# Minibinder design against allophycocyanin alpha chain

The target is the allophycocyanin alpha chain from Cyanophyceae.

Target sequence: MFKPLTRLTIDADGRYATDQELQFLQDFLDTAETRVSAYEKIRDNEEQIIHRWEAQKRSLPQDTFHMGDRDVTEICRRDMTNVFRCSITAILFGDLDRLREGLLIWYQTIVRAYNYTEYAKISYKVIQETVKDFLEPDEVAMVLPALKLDHTILSS

Starting binder, the initial reference: SSYKEFFSSLSKEDLLYDLERYKEFMEEEDYKLIKKLIKNTKNPDILYLVEFLIYLYFLVYSN

Predicted starting complex, target first:
Amino acid sequence: MFKPLTRLTIDADGRYATDQELQFLQDFLDTAETRVSAYEKIRDNEEQIIHRWEAQKRSLPQDTFHMGDRDVTEICRRDMTNVFRCSITAILFGDLDRLREGLLIWYQTIVRAYNYTEYAKISYKVIQETVKDFLEPDEVAMVLPALKLDHTILSS
Amino acid sequence: SSYKEFFSSLSKEDLLYDLERYKEFMEEEDYKLIKKLIKNTKNPDILYLVEFLIYLYFLVYSN
Repeated sequence: MFKPLTRLTIDADGRYATDQELQFLQDFLDTAETRVSAYEKIRDNEEQIIHRWEAQKRSLPQDTFHMGDRDVTEICRRDMTNVFRCSITAILFGDLDRLREGLLIWYQTIVRAYNYTEYAKISYKVIQETVKDFLEPDEVAMVLPALKLDHTILSS
Repeated sequence: SSYKEFFSSLSKEDLLYDLERYKEFMEEEDYKLIKKLIKNTKNPDILYLVEFLIYLYFLVYSN
């Protein structure tokens, strides 16, 4: 919300904002109940969501919990938990730009440096399916853009 | 649906008080932007947005 709100204050300086210029904030306010409900459900069910994500990921034929002989299960769980929290908070504030610039671009360099890109591709795709078990369809539609952004950046 | 039913009609003084309560969780530029909007805006939709944004800081940073 803050970037378009800053732009509004610059562009409408010395005049009244038009209804079209205000549409983004009206749309954000109209989705407030859905946005808060999605956040609260994820916050309140975080452990169950991450546990189910892990189980769904383990059910796949590709092993993504070992890097050679090293078991990376706890690292994977910690990192998914941290990114997921940031992603849902970005949805809550309507600010995917801060998610991208404040976390994902930096974390992408770490994923590339450890050659973890293929594991990230799987991890951030699976979480998109996992959340469907915990949210109503309109709540899924609310959070999916952040989870798709995670997948896009971290798998590339 | 009507966001006006979801948000109370807080005074600007109440909004400024709530803003200061959560200042430490805000980027400095965001705090300055919100404070400027509360003081200067005559548009009620902007005040509803500000109330909601401050509530989101409560939601995230209060237990």

All structures and binding outcomes here are computed predictions, not laboratory measurements.

## 1. Mutant Y3W, L49V

This mutant is inferior to the reference by the score. On binder helix 1, Trp3 keeps the tyrosine's contact with target Leu29 but loses Asp30. On helix 4, the shorter Val49 holds target Leu25 and Leu29 but no longer reaches Met1, Leu5 or Phe28. Either replacement could be responsible.

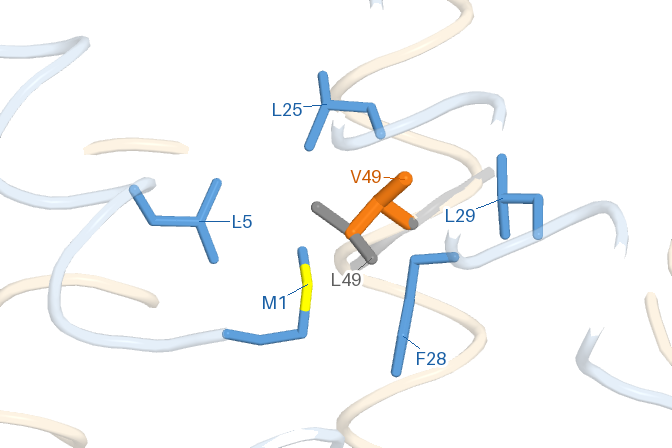
L49V beside target Met1, Leu5, Leu25, Phe28 and Leu29, with the old side chain gray, the new one orange and target residues blue. Here and below, any dashes link polar atoms that lie close in one sampled model; the discussion ignores those that don't recur across predictions.

## 2. Mutant L33Y, L56W

The modelled interface deteriorates sharply, and the binder cannot be placed reliably. In the reference, Leu33 on helix 3 rests against target Leu5 and Thr6, and Leu56 on helix 4 against target Leu92 and Phe93. One or both aromatic replacements may be too bulky.

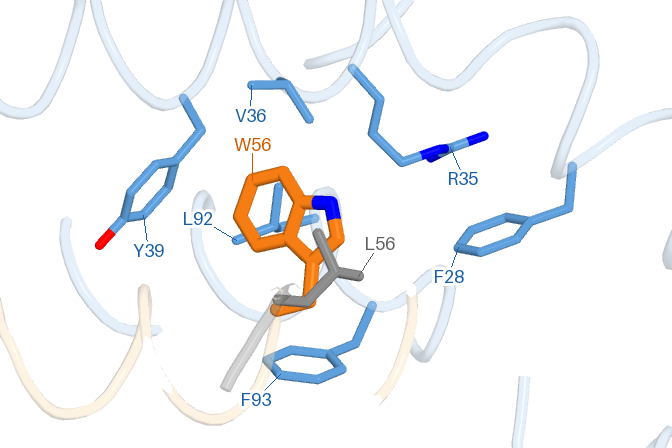
L56W, laid onto the reference pose, with target Phe28, Arg35, Val36, Tyr39, Leu92 and Phe93.

## 3. Mutant L33F, D45Y

By the score, this pair is far inferior, and its binding position is uncertain. Binder Asp45, on helix 4, only grazes target Leu25, Gln26 and Leu29 in the reference. A ring at position 33 again accompanies a large decline, suggesting limited room beside target Leu5, though Tyr45 may contribute.

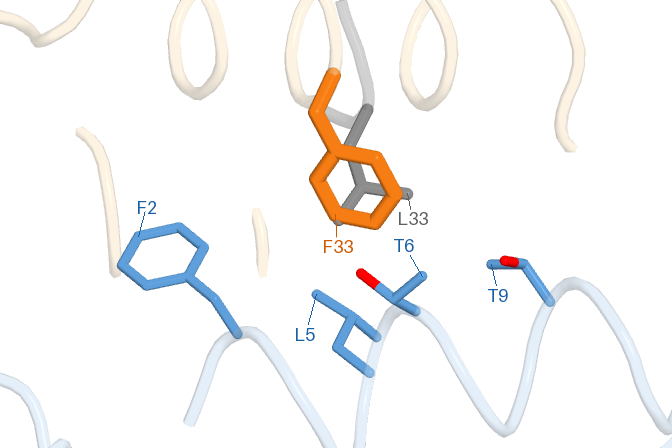
L33F near target Phe2, Leu5, Thr6 and Thr9.

## 4. Mutant L33T

With this single replacement, the modelled interface deteriorates. Thr33 retains target Leu5 but loses Thr6. Binder Leu49 also lets go of target Met1 and Leu29, while binder Ile46 gains Leu8. A short, polar side chain probably covers this patch less well than leucine.

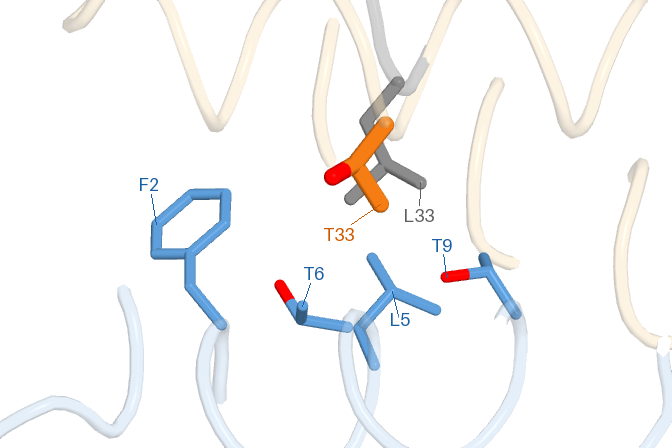
L33T near target Phe2, Leu5, Thr6 and Thr9.

## 5. Mutant Y3N, F7I

The result is inferior by the score. Binder Tyr3 lies against target Leu29 and Asp30 in the reference, and Phe7 against Ala32, but neither replacement keeps a consistent contact. Target Leu29 trades binder Leu49 for Tyr48. The smaller side chains on helix 1 seem to lack the reach of the rings.

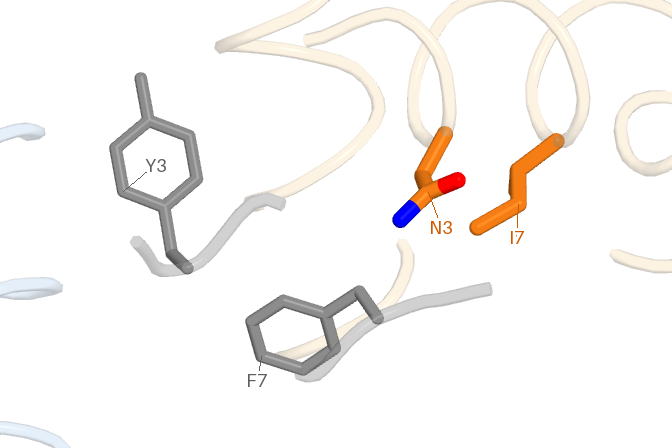
Y3N and F7I, with the old binder laid onto the new pose and no target residue near enough to draw.

## 6. Mutant D45I

The modelled interface holds about level, so the reference stays. Ile45 makes a hydrophobic contact with target Leu25, which the aspartate only brushes. Target Leu29 meanwhile gains binder Tyr48 and loses Tyr3, so gains and losses may cancel.

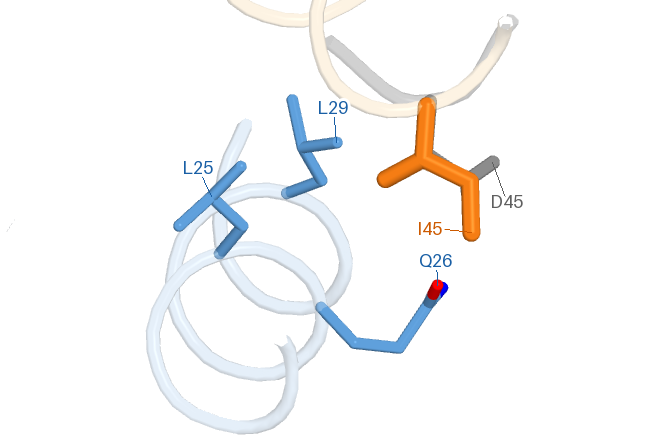
D45I beside target Leu25, Gln26 and Leu29.

## 7. Mutant Y55W

This mutant is far inferior by the score. On binder helix 4, Trp55 presses against target Val36, which the tyrosine hardly reaches. However, binder Leu59 loses Val36 and binder Leu49 loses target Met1. The larger ring may displace its neighbors, although these changes hardly explain so steep a drop.

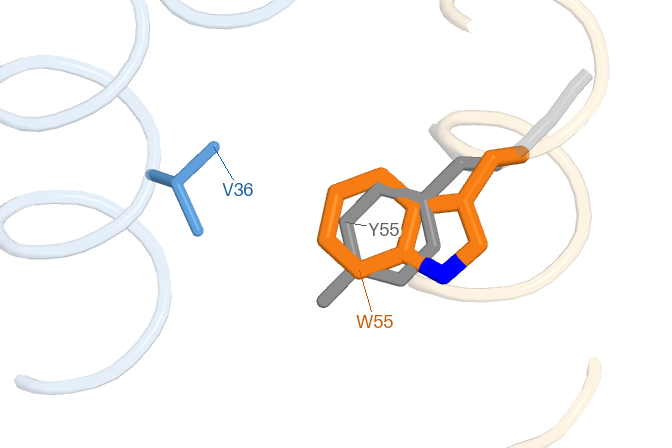
Y55W next to target Val36.

## 8. Mutant F6V, L33A

Here the modelled interface deteriorates. Binder position 6 has no lasting target contact with either side chain, while Ala33 gives up Leu5 and only skims Thr6 and Thr9. Binder Ile34, Leu49 and Leu59 lose target Phe2, Leu5 and Glu40, respectively, though binder Lys36 gains a salt bridge to target Asp13. As with threonine, position 33 looks underfilled, but F6V could also matter.

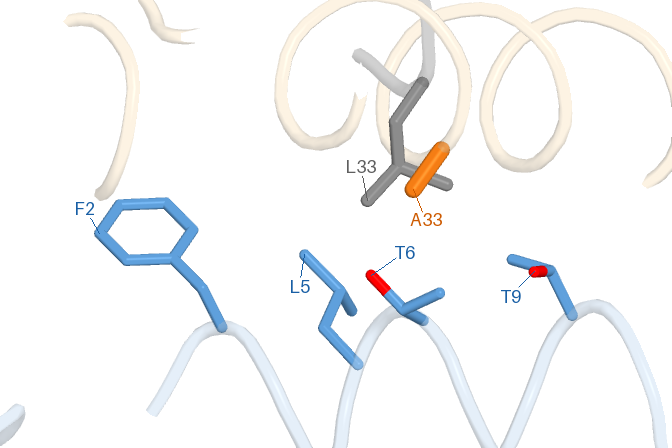
L33A near target Phe2, Leu5, Thr6 and Thr9.

## 9. Mutant L56F, L59I

A large deterioration of the modelled interface follows. Phe56 keeps target Leu92 and Phe93 and adds Phe28 and Val36, the very residues that binder Phe52 loses. Ile59 keeps target Val36 and Leu92 but drops Tyr39 and Glu40, and binder Tyr57 loses target Phe2. The new ring may be competing with Phe52 for space, though its effect is not isolated.

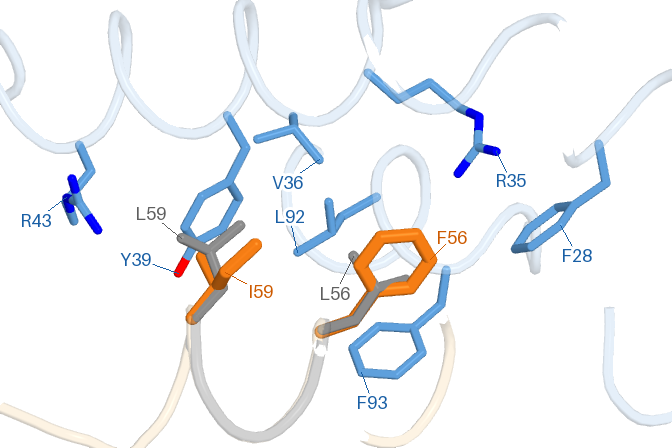
L56F and L59I among target Phe28, Arg35, Val36, Tyr39, Arg43, Leu92 and Phe93.

## 10. Mutant F6E, F52L

The score marks this pair as inferior. Binder Phe52, on helix 4, spans target Phe28, Leu29, Ala32 and Val36, whereas Leu52 reaches only Phe28. Losing the broad ring is a plausible cause. Glu6 makes no regular target contact, but its charge could disturb the binder's own packing.

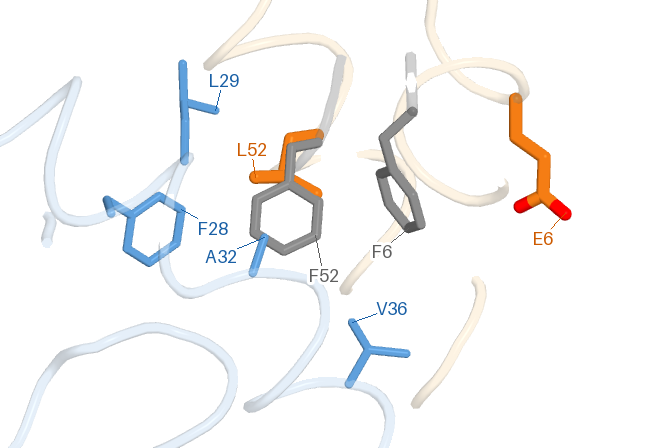
F52L and F6E, with target Phe28, Leu29, Ala32 and Val36.

## 11. Mutant Y3R, E27K

The modelled interface deteriorates with these replacements. Arg3 loses the tyrosine's contacts with target Leu29 and Asp30. In a binder loop, Glu27 only brushes target Arg98, while Lys27 lies against it and brings two positive charges together. Both repulsion and lost packing may contribute.

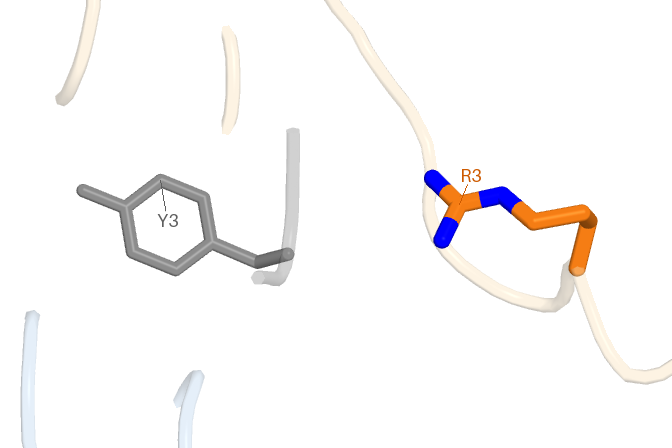
Y3R, with the old binder laid onto the new pose and no target residue within drawing range.

## 12. Mutant E27L, L59I

This combination is inferior by the score. Leu27 rests against target Arg98 but offers it no opposite charge. Ile59 retains target Val36 and Tyr39 while losing Glu40 and Leu92. Isoleucine covers less here in both mutants that carry it, perhaps because it branches closer to the backbone, but neither tests it alone.

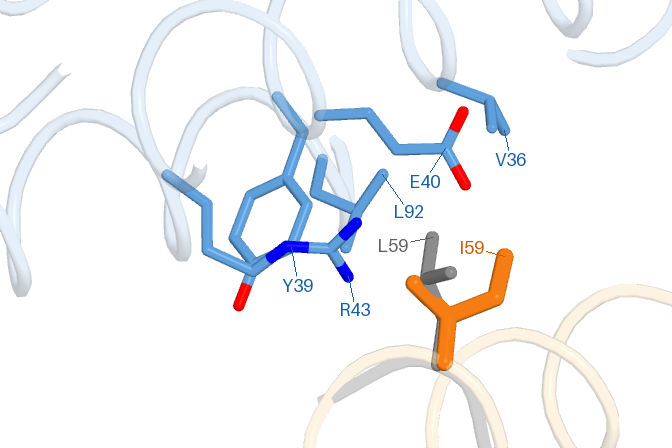
L59I among target Val36, Tyr39, Glu40, Arg43 and Leu92.

## 13. Mutant D30N, Y55I

The modelled interface deteriorates severely, leaving no dependable pose. In the reference, Asp30 on binder helix 3 touches target Phe2 and forms a salt bridge with Arg98, which neutral asparagine cannot do. Binder Tyr55 has little target contact, but its tryptophan replacement also fares badly, so Y55I may share the blame.

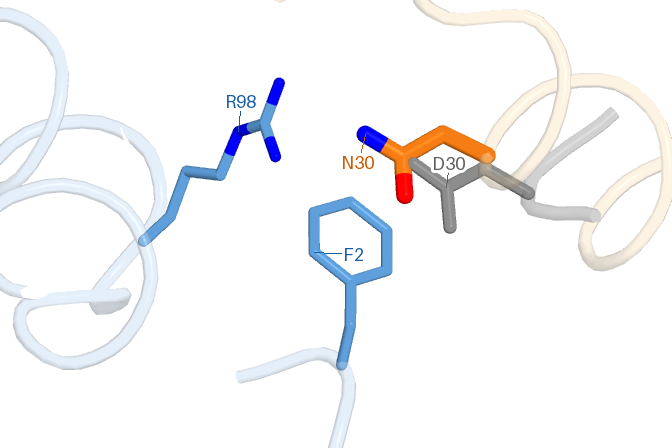
D30N beside target Phe2 and Arg98.

## 14. Mutant E27S, D45H

By the score, the mutant is inferior. Ser27 remains at the fringe of target Arg98, and His45 only grazes target Gln26 and Leu29. Binder Tyr3, Ile34 and Leu59 lose target Leu29, Phe2 and Val36, respectively, while Tyr48 gains Leu29. The local contacts explain little, though losing two negative charges could matter.

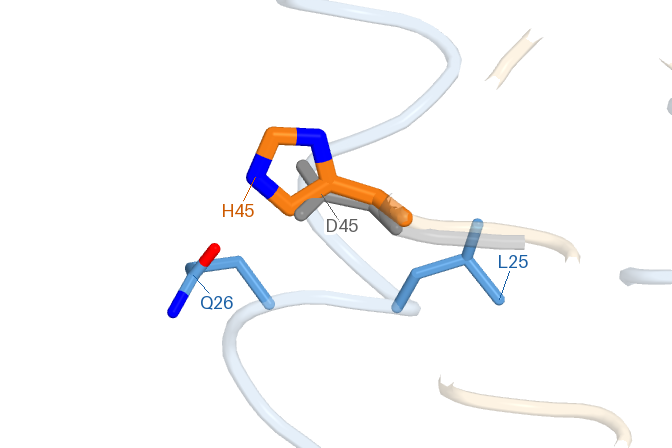
D45H beside target Leu25 and Gln26.

## 15. Mutant L49V, L56I

This mutant is superior by the score and becomes the reference. Val49 sits against target Leu25, Phe28 and Leu29, giving up Met1 and Leu5. Ile56 keeps the leucine's contacts with target Leu92 and Phe93. Binder Leu33 gains target Phe2 and Tyr48 gains Leu29, while binder Phe52, Tyr57 and Leu59 lose Leu29, Phe2 and Glu40, respectively. The compact side chains may seat helix 4 better, but the contacts do not establish this, and neither replacement can be credited alone.

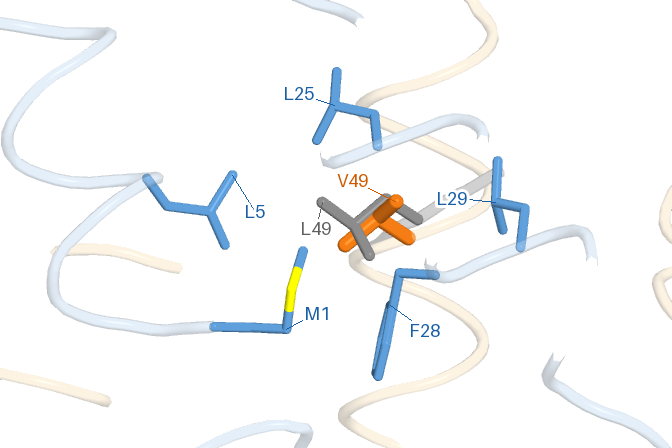
L49V beside target Met1, Leu5, Leu25, Phe28 and Leu29.

## 16. Mutant D45I

Added to the reference carrying Val49 and Ile56, this replacement improves the modelled interface and is kept. Ile45 meets target Leu25, whereas the aspartate only skims Gln26 and Leu29. Target Phe2 gains binder Leu53 and Tyr57 and loses Leu33. The same replacement makes little difference in mutant 6, so the benefit of this hydrophobic contact apparently depends on the rest of helix 4.

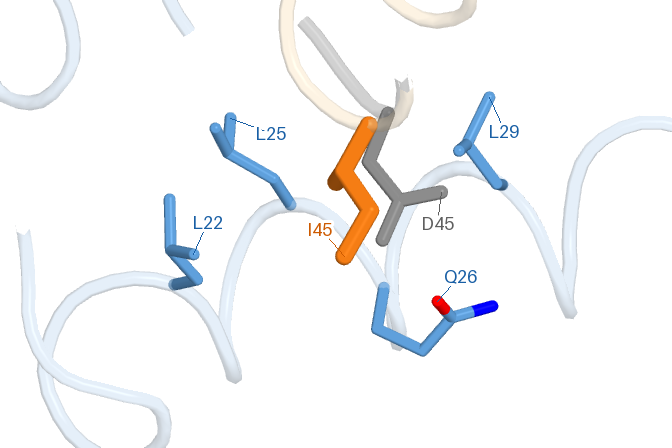
D45I beside target Leu22, Leu25, Gln26 and Leu29.

## What the predictions favor

The best design carries D45I, L49V and L56I. It is far superior to the start by the score, and its interface is predicted with confidence.

Final binder: SSYKEFFSSLSKEDLLYDLERYKEFMEEEDYKLIKKLIKNTKNPIILYVVEFLIYIYFLVYSN

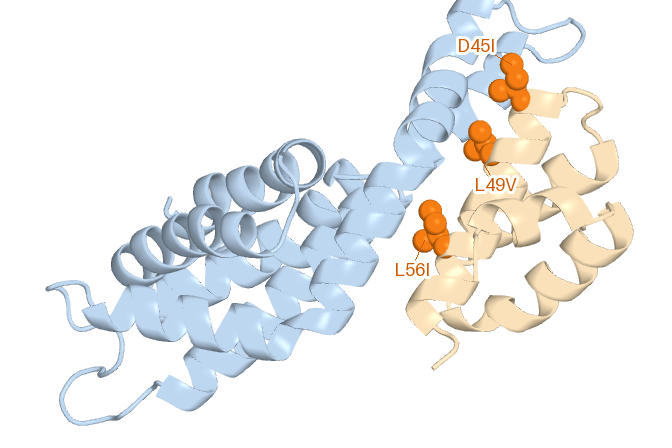
The final complex, with the target pale blue, the binder pale orange and the replaced side chains as orange spheres.

The predictions favor a largely hydrophobic face on binder helix 4. Aliphatic Ile45, Ile46 and Val49 cover target Leu22, Leu25, Phe28 and Leu29, helped by Tyr48. The ring of binder Phe52 spans target Phe28, Ala32 and Val36. Binder Leu53 and Tyr57 meet target Phe2, compact Ile56 meets Leu92 and Phe93, and Leu59 and Val60 meet Tyr39.

On binder helix 3, the preferred arrangement is a mid-sized leucine at 33 against target Leu5 and Thr6, flanked by Ile34 and Leu37, with acidic Asp30 paired to target Arg98. On helix 1, Tyr3 ends up against target Ala32 and Glu33, hydrogen bonding to the backbone of Glu33.

The clearest replacements to avoid, each tested alone, are threonine at binder position 33 and tryptophan at 55. Paired replacements also argue against rings at 33 or 56, a smaller side chain at 52, isoleucine at 59, and the loss of Tyr3 or the acids at 27 and 30. A new contact is no guarantee of better predicted binding, especially when neighboring residues lose theirs.